# Side-chain replacements in an antibody Fv modelled against AcuB

The starting design is an antibody Fv that sits against a helix and the following loop of the acetoin utilization protein AcuB from Pseudomonadota. All structures and outcomes here come from computational prediction, not from an assay.

Target sequence: MMTVETIMSKSLVIVDVYDSLRKVKRIFDSSGFHHLLVVESGRLFGVISDRDLLKALSPTVGTVSETASDETTLNKRAHLIMTRNPVTLGPGARIYDAIEIFNSHDISCIPVVDDEHKPVGIISWRDILKSL

Starting design: VH: QVQLVQSGAEVKKPGASVKVSCKAFGYNFKLYAIHWVRQAPGQGLEWVGWINPYSGKTNYAQKFQGRVTMTRDTSISTAYMELSRLRSDDTAVYYCARLQLQHFSLDIWGQGTMVTVSS VL: DIQMTQSPSSVSASVGDRVTIACRASESVDNDLNWYQQRPGKAPQLLIYAASNLQSGVPSRFSGSGSGTDFTLTINSLQPEDFATYYCQQTANYPYTFGGGTKLEIK

Predicted complex (target, then binder):
Amino acid sequence: MMTVETIMSKSLVIVDVYDSLRKVKRIFDSSGFHHLLVVESGRLFGVISDRDLLKALSPTVGTVSETASDETTLNKRAHLIMTRNPVTLGPGARIYDAIEIFNSHDISCIPVVDDEHKPVGIISWRDILKSL
Amino acid sequence: QVQLVQSGAEVKKPGASVKVSCKAFGYNFKLYAIHWVRQAPGQGLEWVGWINPYSGKTNYAQKFQGRVTMTRDTSISTAYMELSRLRSDDTAVYYCARLQLQHFSLDIWGQGTMVTVSS
Amino acid sequence: DIQMTQSPSSVSASVGDRVTIACRASESVDNDLNWYQQRPGKAPQLLIYAASNLQSGVPSRFSGSGSGTDFTLTINSLQPEDFATYYCQQTANYPYTFGGGTKLEIK
């Protein structure tokens, strides 16, 4: 029986709840990641997507028109924009459990956490499709 | 094993261009920026810029703006750096390196490509 | 640009000695400070990330400390293979500038 651990992405990007949106933007700007995980003391608290960040930033951030208000927004903390209490799975969960979650929720990824609620992976529809 | 393998040494005349390649192995190339760093003979390390392999977005040090172009081919997991209008002070070893995102550190480096510009 | 100043530019020491290398940033980089080792003729290798964290596979005789503007790399019980040049690098703001390097020679 194939489990989520066997197909999940182990290439995770993790930030702390108090990390700035500036750090979050640097990660998304310089990478192909579309989601990152937000933790406190190693335990998962939320998820931020690149679209979540885009909605939180003004159109002028990163341009010649950037204002002092834009700088204040970039200094805000990750927990202020994260999706809280995301649906998660354990590494021993069945692939079918992940499919049921994707079918019943409007979400693009499922964090995989261990018994201490620490992230060990992330799973997407792409990961499921590659396993077929 | 995770590694970056670069193209071979180049000898160029002033005014020419050079294009150095950096092929990634053992990880998902599209997820991590490739940074370029150069080192003139007997000198320290100098940051040139980066490319996001997924989007193609780039960021160049001001010193190289207008002369450097970074591109990639995701189908072969390869990044490129092209430097134009070469001068003798562009003689250096050019390194590619992967940025580890959690700590913004260059955790995997290519072996380097020596570019010699001589008249 | 954030200037990174390393000192000393070179140091000569014996096997077993404790060596410290300083790195100073022209403005705060918080803990976004990395250390690299470059052996002669080789590419740099990451030693320390986020000021104080050892990269996987790096011997425990290496340690990093500091925050803000002042940082230190320490090598306890120097070994012959530690003969190399050491660079600090800040990654708080573009361009990601390096220090000038410290060449470590073993007597």

Numbering runs sequentially along each chain rather than by an antibody scheme. Binder residues are labelled heavy or light, and all others belong to the target.

Heavy Lys30, Leu31 and Ala33 of CDR-H1 form backbone hydrogen bonds with the target at Gly32 or Ser30. CDR-H2 lies along Asp29 to His34, with heavy Lys57 forming a salt bridge to Asp29. CDR-H3 reaches from Val13 and Ile14 across to the helix, while light Asp32 and Thr91 engage target Arg26. Each trial is made on the best design so far, called the current lead, and compared with it.

## Trial 1: phenylalanine in place of heavy Gln102

Heavy Gln102, in CDR-H3, rests against target Ile14 and hydrogen-bonds to its backbone. With phenylalanine here, the variant scores below the starting design. It cannot be placed reliably on the target, so its contacts are unknown. The ring has no hydrogen-bonding group and may also be too bulky for the site.

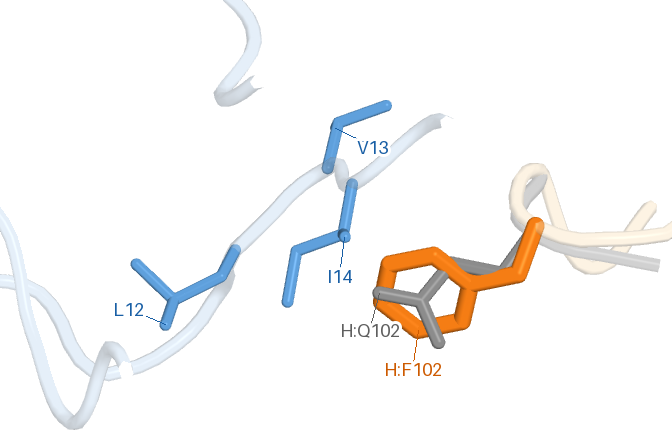
Phenylalanine (orange) in place of heavy Gln102 (gray), with target Leu12, Val13 and Ile14 (blue). These views use one predicted model apiece and draw its polar contacts as dashes; some don't hold up in repeat predictions, and the text doesn't count them.

## Trial 2: lysine in place of heavy Asn52

In CDR-H2, heavy Asn52 hydrogen-bonds to the backbone of target Asp29 and Ser31 and lies against Ser30 and Ser31. Predicted affinity decreases with lysine. No dependable binding geometry emerges, but a long, charged side chain plausibly fits poorly so close to the target backbone.

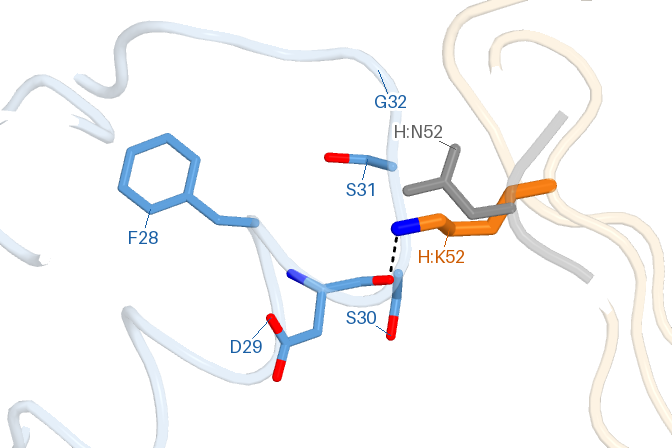
Lysine in place of heavy Asn52, beside target Phe28 through Gly32.

## Trial 3: tyrosine in place of heavy Gln102

Tyrosine replaces the glutamine that contacts target Ile14 and its backbone. This variant is expected to be a weaker binder than the current lead, and its position on the target is uncertain. The hydroxyl restores some capacity for hydrogen bonding, but a rigid ring may be unable to present it where the amide sits.

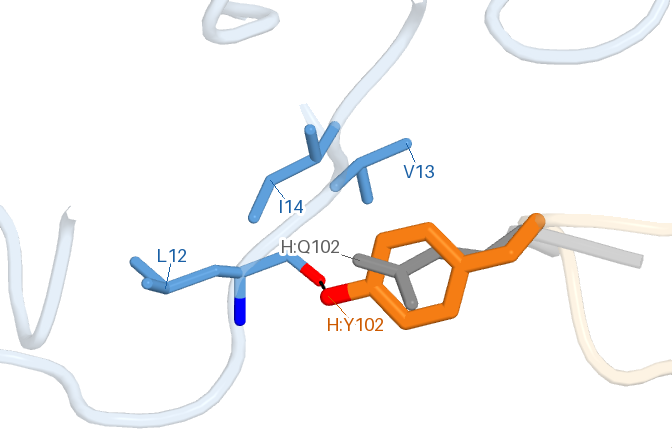
Tyrosine in place of heavy Gln102, near target Leu12, Val13 and Ile14.

## Trial 4: tryptophan in place of heavy Leu31

Heavy Leu31 lies against target Gly32 and Phe33, and its backbone bonds to that of Gly32. The tryptophan variant scores below the current lead. Its modelled complex is too uncertain to interpret, though the large indole could hinder the close approach that backbone pairing requires.

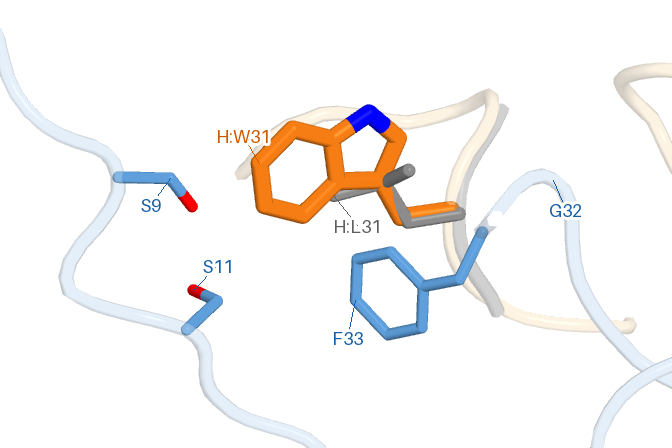
Tryptophan in place of heavy Leu31, with target Ser9, Ser11, Gly32 and Phe33.

## Trial 5: aspartate in place of heavy Phe104

The ring of heavy Phe104, in CDR-H3, covers Lys23, Arg26 and Ile27 on the target helix. Aspartate decreases predicted affinity, leaving no reliable picture of the interface. Although its charge complements lysine and arginine, the site probably depends more on nonpolar contact with their aliphatic stems and with Ile27.

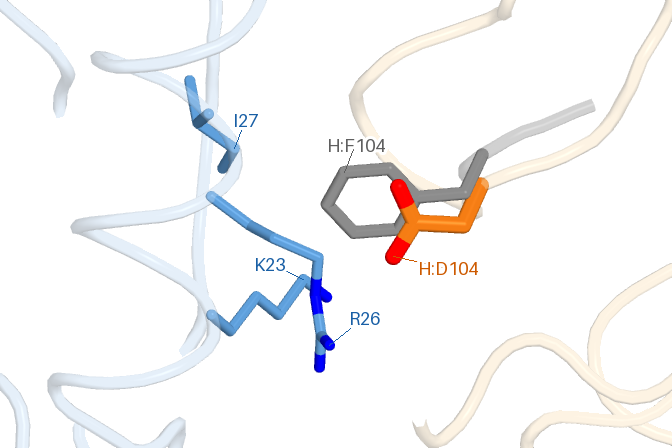
Aspartate in place of heavy Phe104, with target Lys23, Arg26 and Ile27.

## Trial 6: threonine in place of heavy Asn52

This replacement removes the amide that bonds to the backbone of target Asp29 and Ser31. The variant scores about level with the current lead and is not carried forward.

Threonine keeps only the packing against Ser30. Elsewhere, heavy Leu101 gains contact with Ser30 as heavy Trp50 loses it, heavy Lys30 loses its backbone bond to Gly32, and heavy Lys57 is no longer near the like-charged Lys25. These shifts may offset one another, and the contrast with lysine suggests that compactness matters more here than the amide itself.

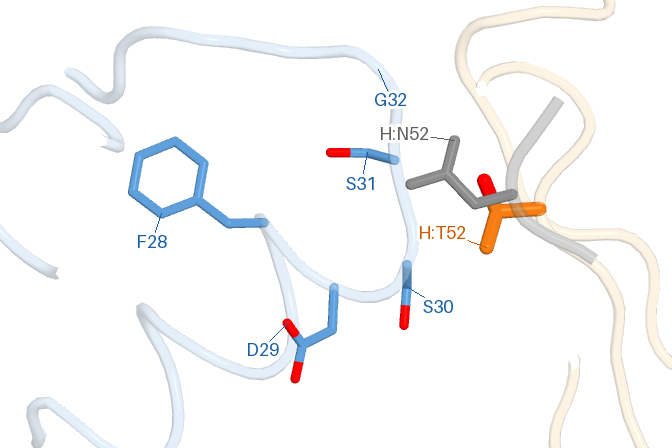
Threonine in place of heavy Asn52, beside target Phe28 through Gly32.

## Trial 7: lysine in place of light Thr91

Light Thr91, in CDR-L3, hydrogen-bonds through its backbone to target Arg26. With lysine, the Fv is expected to be a weaker binder. Its contacts cannot be assigned with confidence, but added length and positive charge near the arginine are a plausible cause.

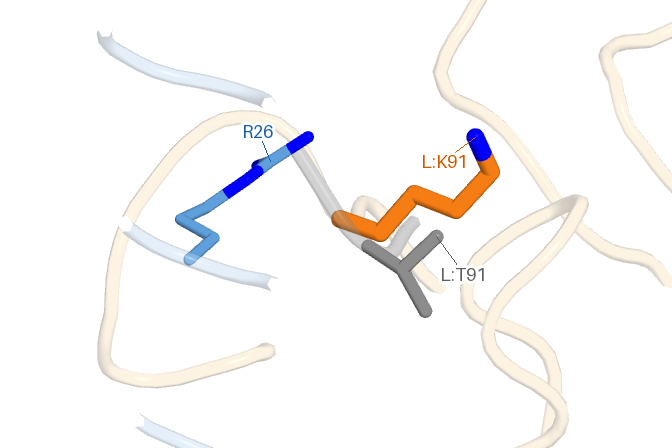
Lysine in place of light Thr91, with target Arg26.

## Trial 8: leucine in place of heavy Phe104

Leucine puts a smaller hydrophobic group where phenylalanine meets target Lys23, Arg26 and Ile27. The variant scores below the current lead, and how it docks is unresolved. Hydrophobicity alone seems insufficient, perhaps because a flat ring spans this helical surface better than a branched chain.

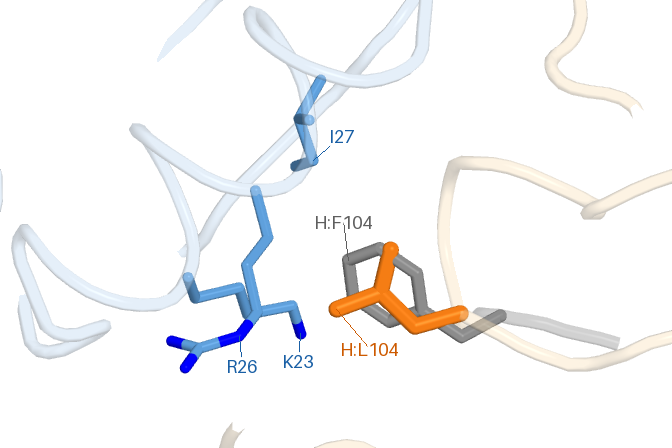
Leucine in place of heavy Phe104, with target Lys23, Arg26 and Ile27.

## Trial 9: glycine in place of heavy Ala33 and tryptophan in place of heavy Phe104

Heavy Ala33 touches target Ser30 and pairs with its backbone, while heavy Phe104 lies on Lys23, Arg26 and Ile27. With glycine and tryptophan introduced together, predicted affinity decreases. No trustworthy complex results. Glycine may loosen CDR-H1, or the indole may crowd the helix, but the trial cannot separate these effects.

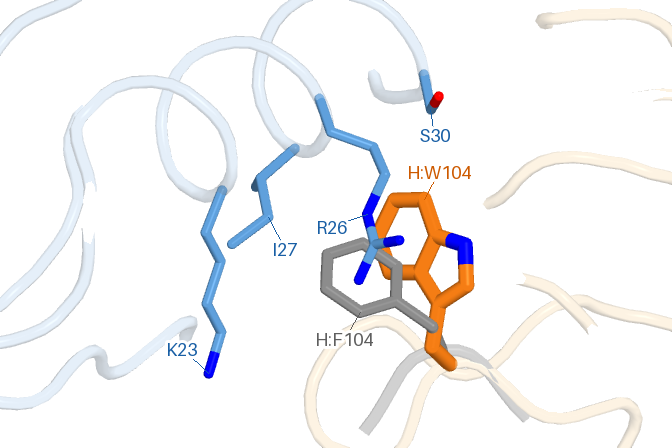
Tryptophan in place of heavy Phe104, with target Lys23, Arg26, Ile27 and Ser30.

## Trial 10: tyrosine in place of heavy Ala33 and histidine in place of heavy Trp50

Both original residues contact target Ser30, and heavy Trp50 also covers Asp29. The double replacement scores below the current lead, which is still the starting design. The variant's binding mode is uncertain. Tyrosine could overfill the alanine's space and histidine offers less surface than tryptophan, so either or both may be responsible.

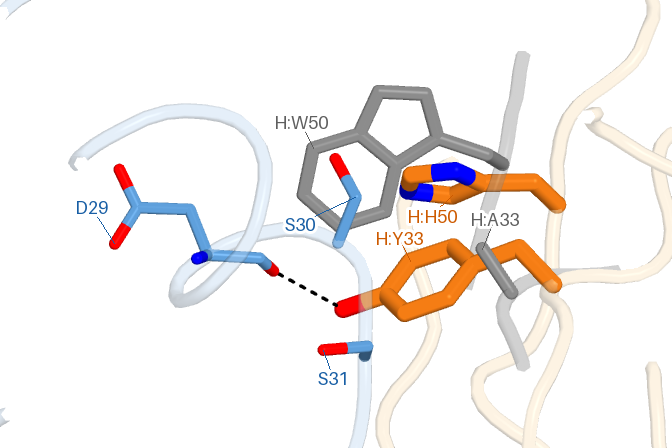
Tyrosine in place of heavy Ala33 and histidine in place of heavy Trp50, with target Asp29, Ser30 and Ser31.

## Trial 11: tyrosine in place of heavy Leu101 and glutamate in place of heavy Gln102

In CDR-H3, heavy Leu101 contacts target Val13, Ser31 and Phe33, and heavy Gln102 bonds to the Ile14 backbone. Predicted affinity increases greatly with this pair of replacements, and the variant becomes the current lead.

The tyrosine lies against Ser30, Ser31 and Phe33, whereas the glutamate makes no persistent target contact. This suggests that the aromatic ring suits the junction of helix and loop, although neither replacement is tested alone. The bond to Ile14 appears dispensable in this combination.

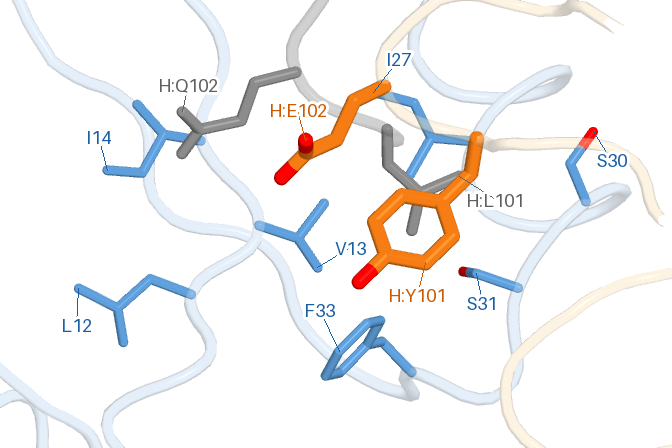
Tyrosine in place of heavy Leu101 and glutamate in place of heavy Gln102, with target residues including Val13, Ile14, Ser30, Ser31 and Phe33.

## Trial 12: aspartate in place of heavy Phe104

In the new current lead, heavy Phe104 still rests on target Lys23, Arg26 and Ile27. With aspartate there, the design is expected to be a far weaker binder. The short carboxylate only grazes Arg26 and Ser30, supporting the inference that opposite charge cannot make up for the ring's packing.

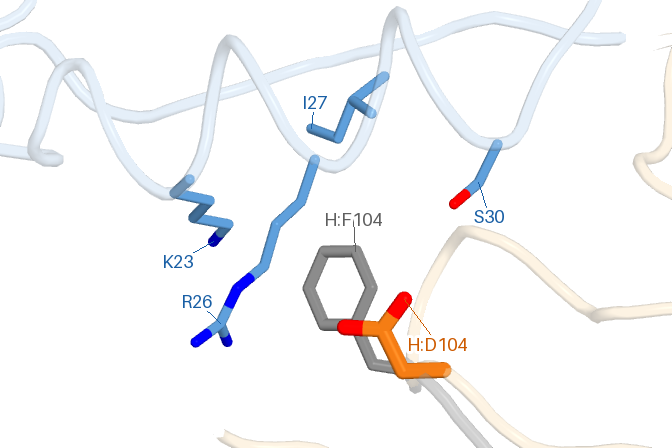
Aspartate in place of heavy Phe104, with target Lys23, Arg26, Ile27 and Ser30.

## Trial 13: threonine in place of heavy Lys30

Heavy Lys30 makes only marginal contact with target Ser31 and Gly32 in the current lead. Threonine leaves predicted affinity essentially unchanged, and lysine is retained. The new residue brushes the same target residues, so this side chain probably contributes little.

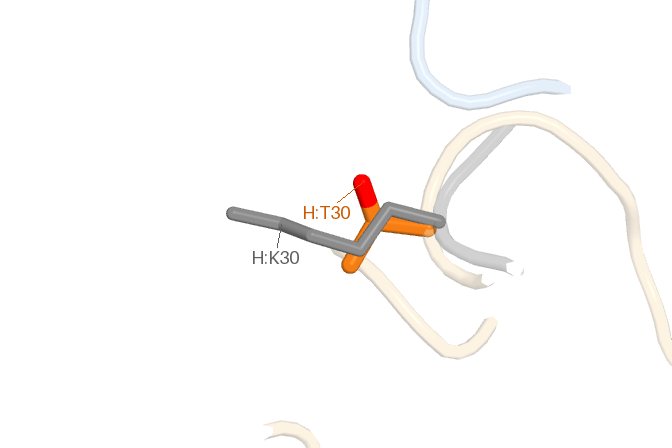
Threonine in place of heavy Lys30, with no target residue near enough to be drawn.

## Trial 14: asparagine in place of heavy Ala33

Asparagine adds a polar amide where heavy Ala33 sits against target Ser30 and bonds to its backbone. The variant scores below the current lead.

The asparagine preserves those contacts and adds a hydrogen bond to the Asp29 backbone. However, heavy Trp50 loses its packing against Asp29, as does heavy Phe104 against Ile27. The larger residue seems to disturb surrounding contacts that are worth more than the new bond.

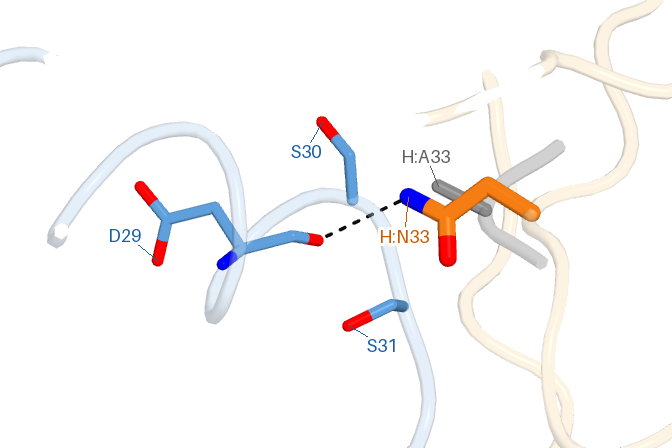
Asparagine in place of heavy Ala33, with target Asp29, Ser30 and Ser31.

## Trial 15: phenylalanine in place of light Tyr96

Light Tyr96, in CDR-L3, has only a glancing contact with target Arg26, and phenylalanine removes its hydroxyl. Predicted affinity increases, making this variant the current lead. The new ring has no consistent contact with the target, so direct interactions do not explain the gain. An effect on packing within the Fv is possible.

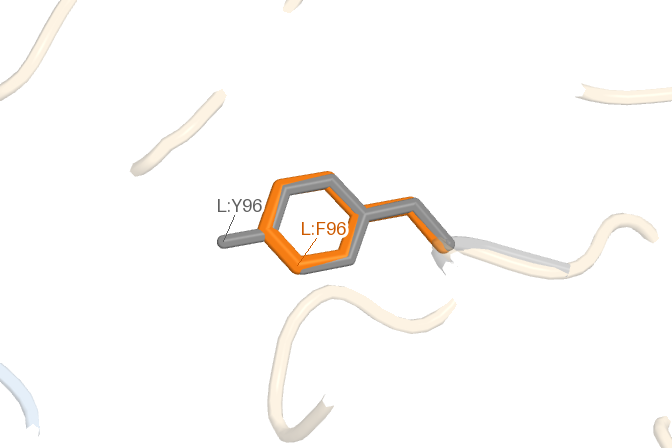
Phenylalanine in place of light Tyr96, with the old binder overlaid on the new pose and no target residue near enough to be drawn.

## Trial 16: glutamine in place of light Tyr94

Light Tyr94, also in CDR-L3, lies against target Arg26 in the current lead. The glutamine variant scores far below that design.

Glutamine holds no lasting contact with the target. In addition, heavy Tyr101 loses its packing against Ser30, and heavy Phe104 against Lys23. Aromatic rings pair well with arginine, and this one may also steady the orientation of the whole Fv.

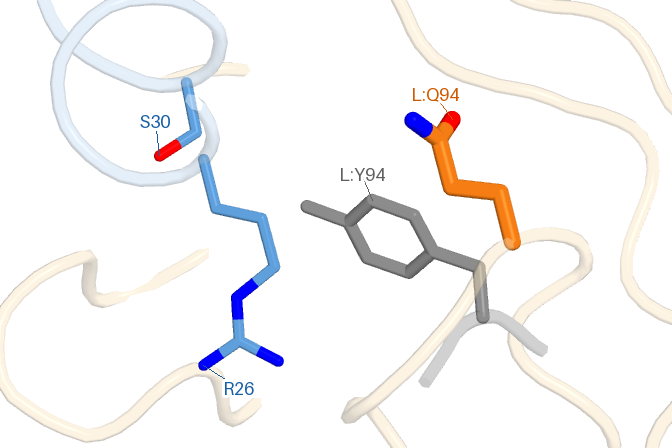
Glutamine in place of light Tyr94, with target Arg26 and Ser30.

## Trial 17: asparagine in place of heavy Leu99

Heavy Leu99, near the base of CDR-H3, has no stable contact with the target. With asparagine, the design is expected to be a stronger binder and becomes the current lead.

The asparagine just reaches Ser30, while heavy Phe104 loses contact with Lys23. These changes do not clearly account for the result, though a small polar residue may suit the surroundings of the serine better than leucine.

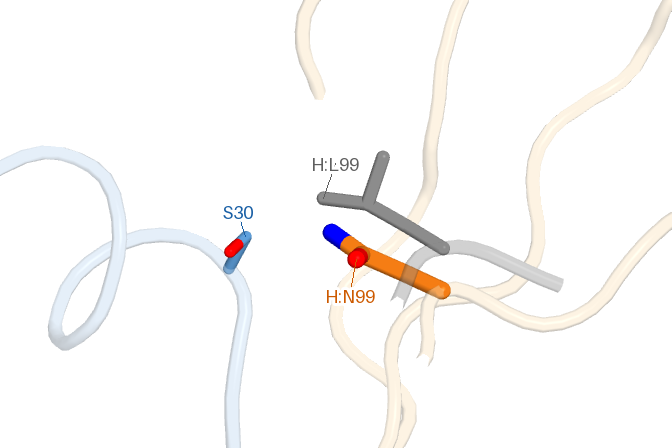
Asparagine in place of heavy Leu99, with target Ser30.

## The combined replacements

The best design carries asparagine in place of heavy Leu99, tyrosine in place of heavy Leu101, glutamate in place of heavy Gln102 and phenylalanine in place of light Tyr96. It scores far above the starting design, and its interface is predicted with confidence.

Final design: VH: QVQLVQSGAEVKKPGASVKVSCKAFGYNFKLYAIHWVRQAPGQGLEWVGWINPYSGKTNYAQKFQGRVTMTRDTSISTAYMELSRLRSDDTAVYYCARNQYEHFSLDIWGQGTMVTVSS VL: DIQMTQSPSSVSASVGDRVTIACRASESVDNDLNWYQQRPGKAPQLLIYAASNLQSGVPSRFSGSGSGTDFTLTINSLQPEDFATYYCQQTANYPFTFGGGTKLEIK

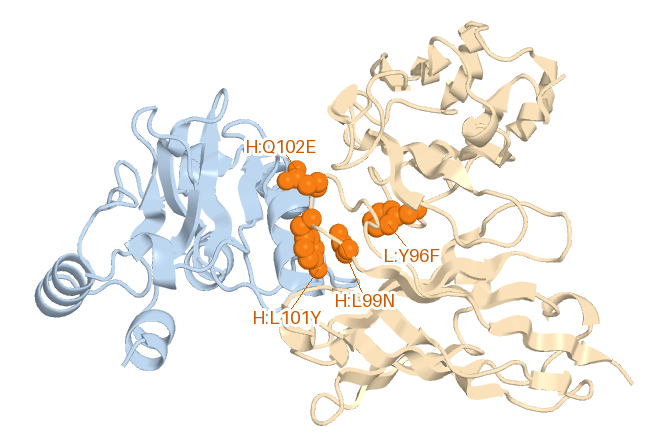
The whole final complex, with the target pale blue, the binder pale orange and side chains that differ from the start as orange spheres.

## What the predictions favor against AcuB

The predictions favor aromatic side chains around the target helix and its adjoining loop. In the final design, heavy Tyr101 contacts Val13, Ile27 and Phe33 and hydrogen-bonds to Ser30 and Ser31, though its benefit is seen only together with heavy Glu102. Heavy Phe104 covers Arg26 and Ile27. Light Tyr94 also lies against Arg26, which forms hydrogen bonds with light Asn93 and the backbone of light Ala92.

Along target Asp29 to Gly32, a close fit is preferred: alanine at heavy 33, leucine rather than tryptophan at heavy 31, and compact asparagine or threonine at heavy 52. CDR-H1 pairs with the target backbone here, while heavy Trp50 and heavy Lys57 supply packing and a salt bridge at Asp29. Positions with little direct contact also matter, with asparagine favored at heavy 99 and phenylalanine at light 96.

The predictions argue against lysine at heavy 52 or light 91, phenylalanine or tyrosine at heavy 102, and giving up the rings at heavy 104 or light 94. In these models, an added hydrogen bond or a complementary charge does not compensate for lost aromatic packing.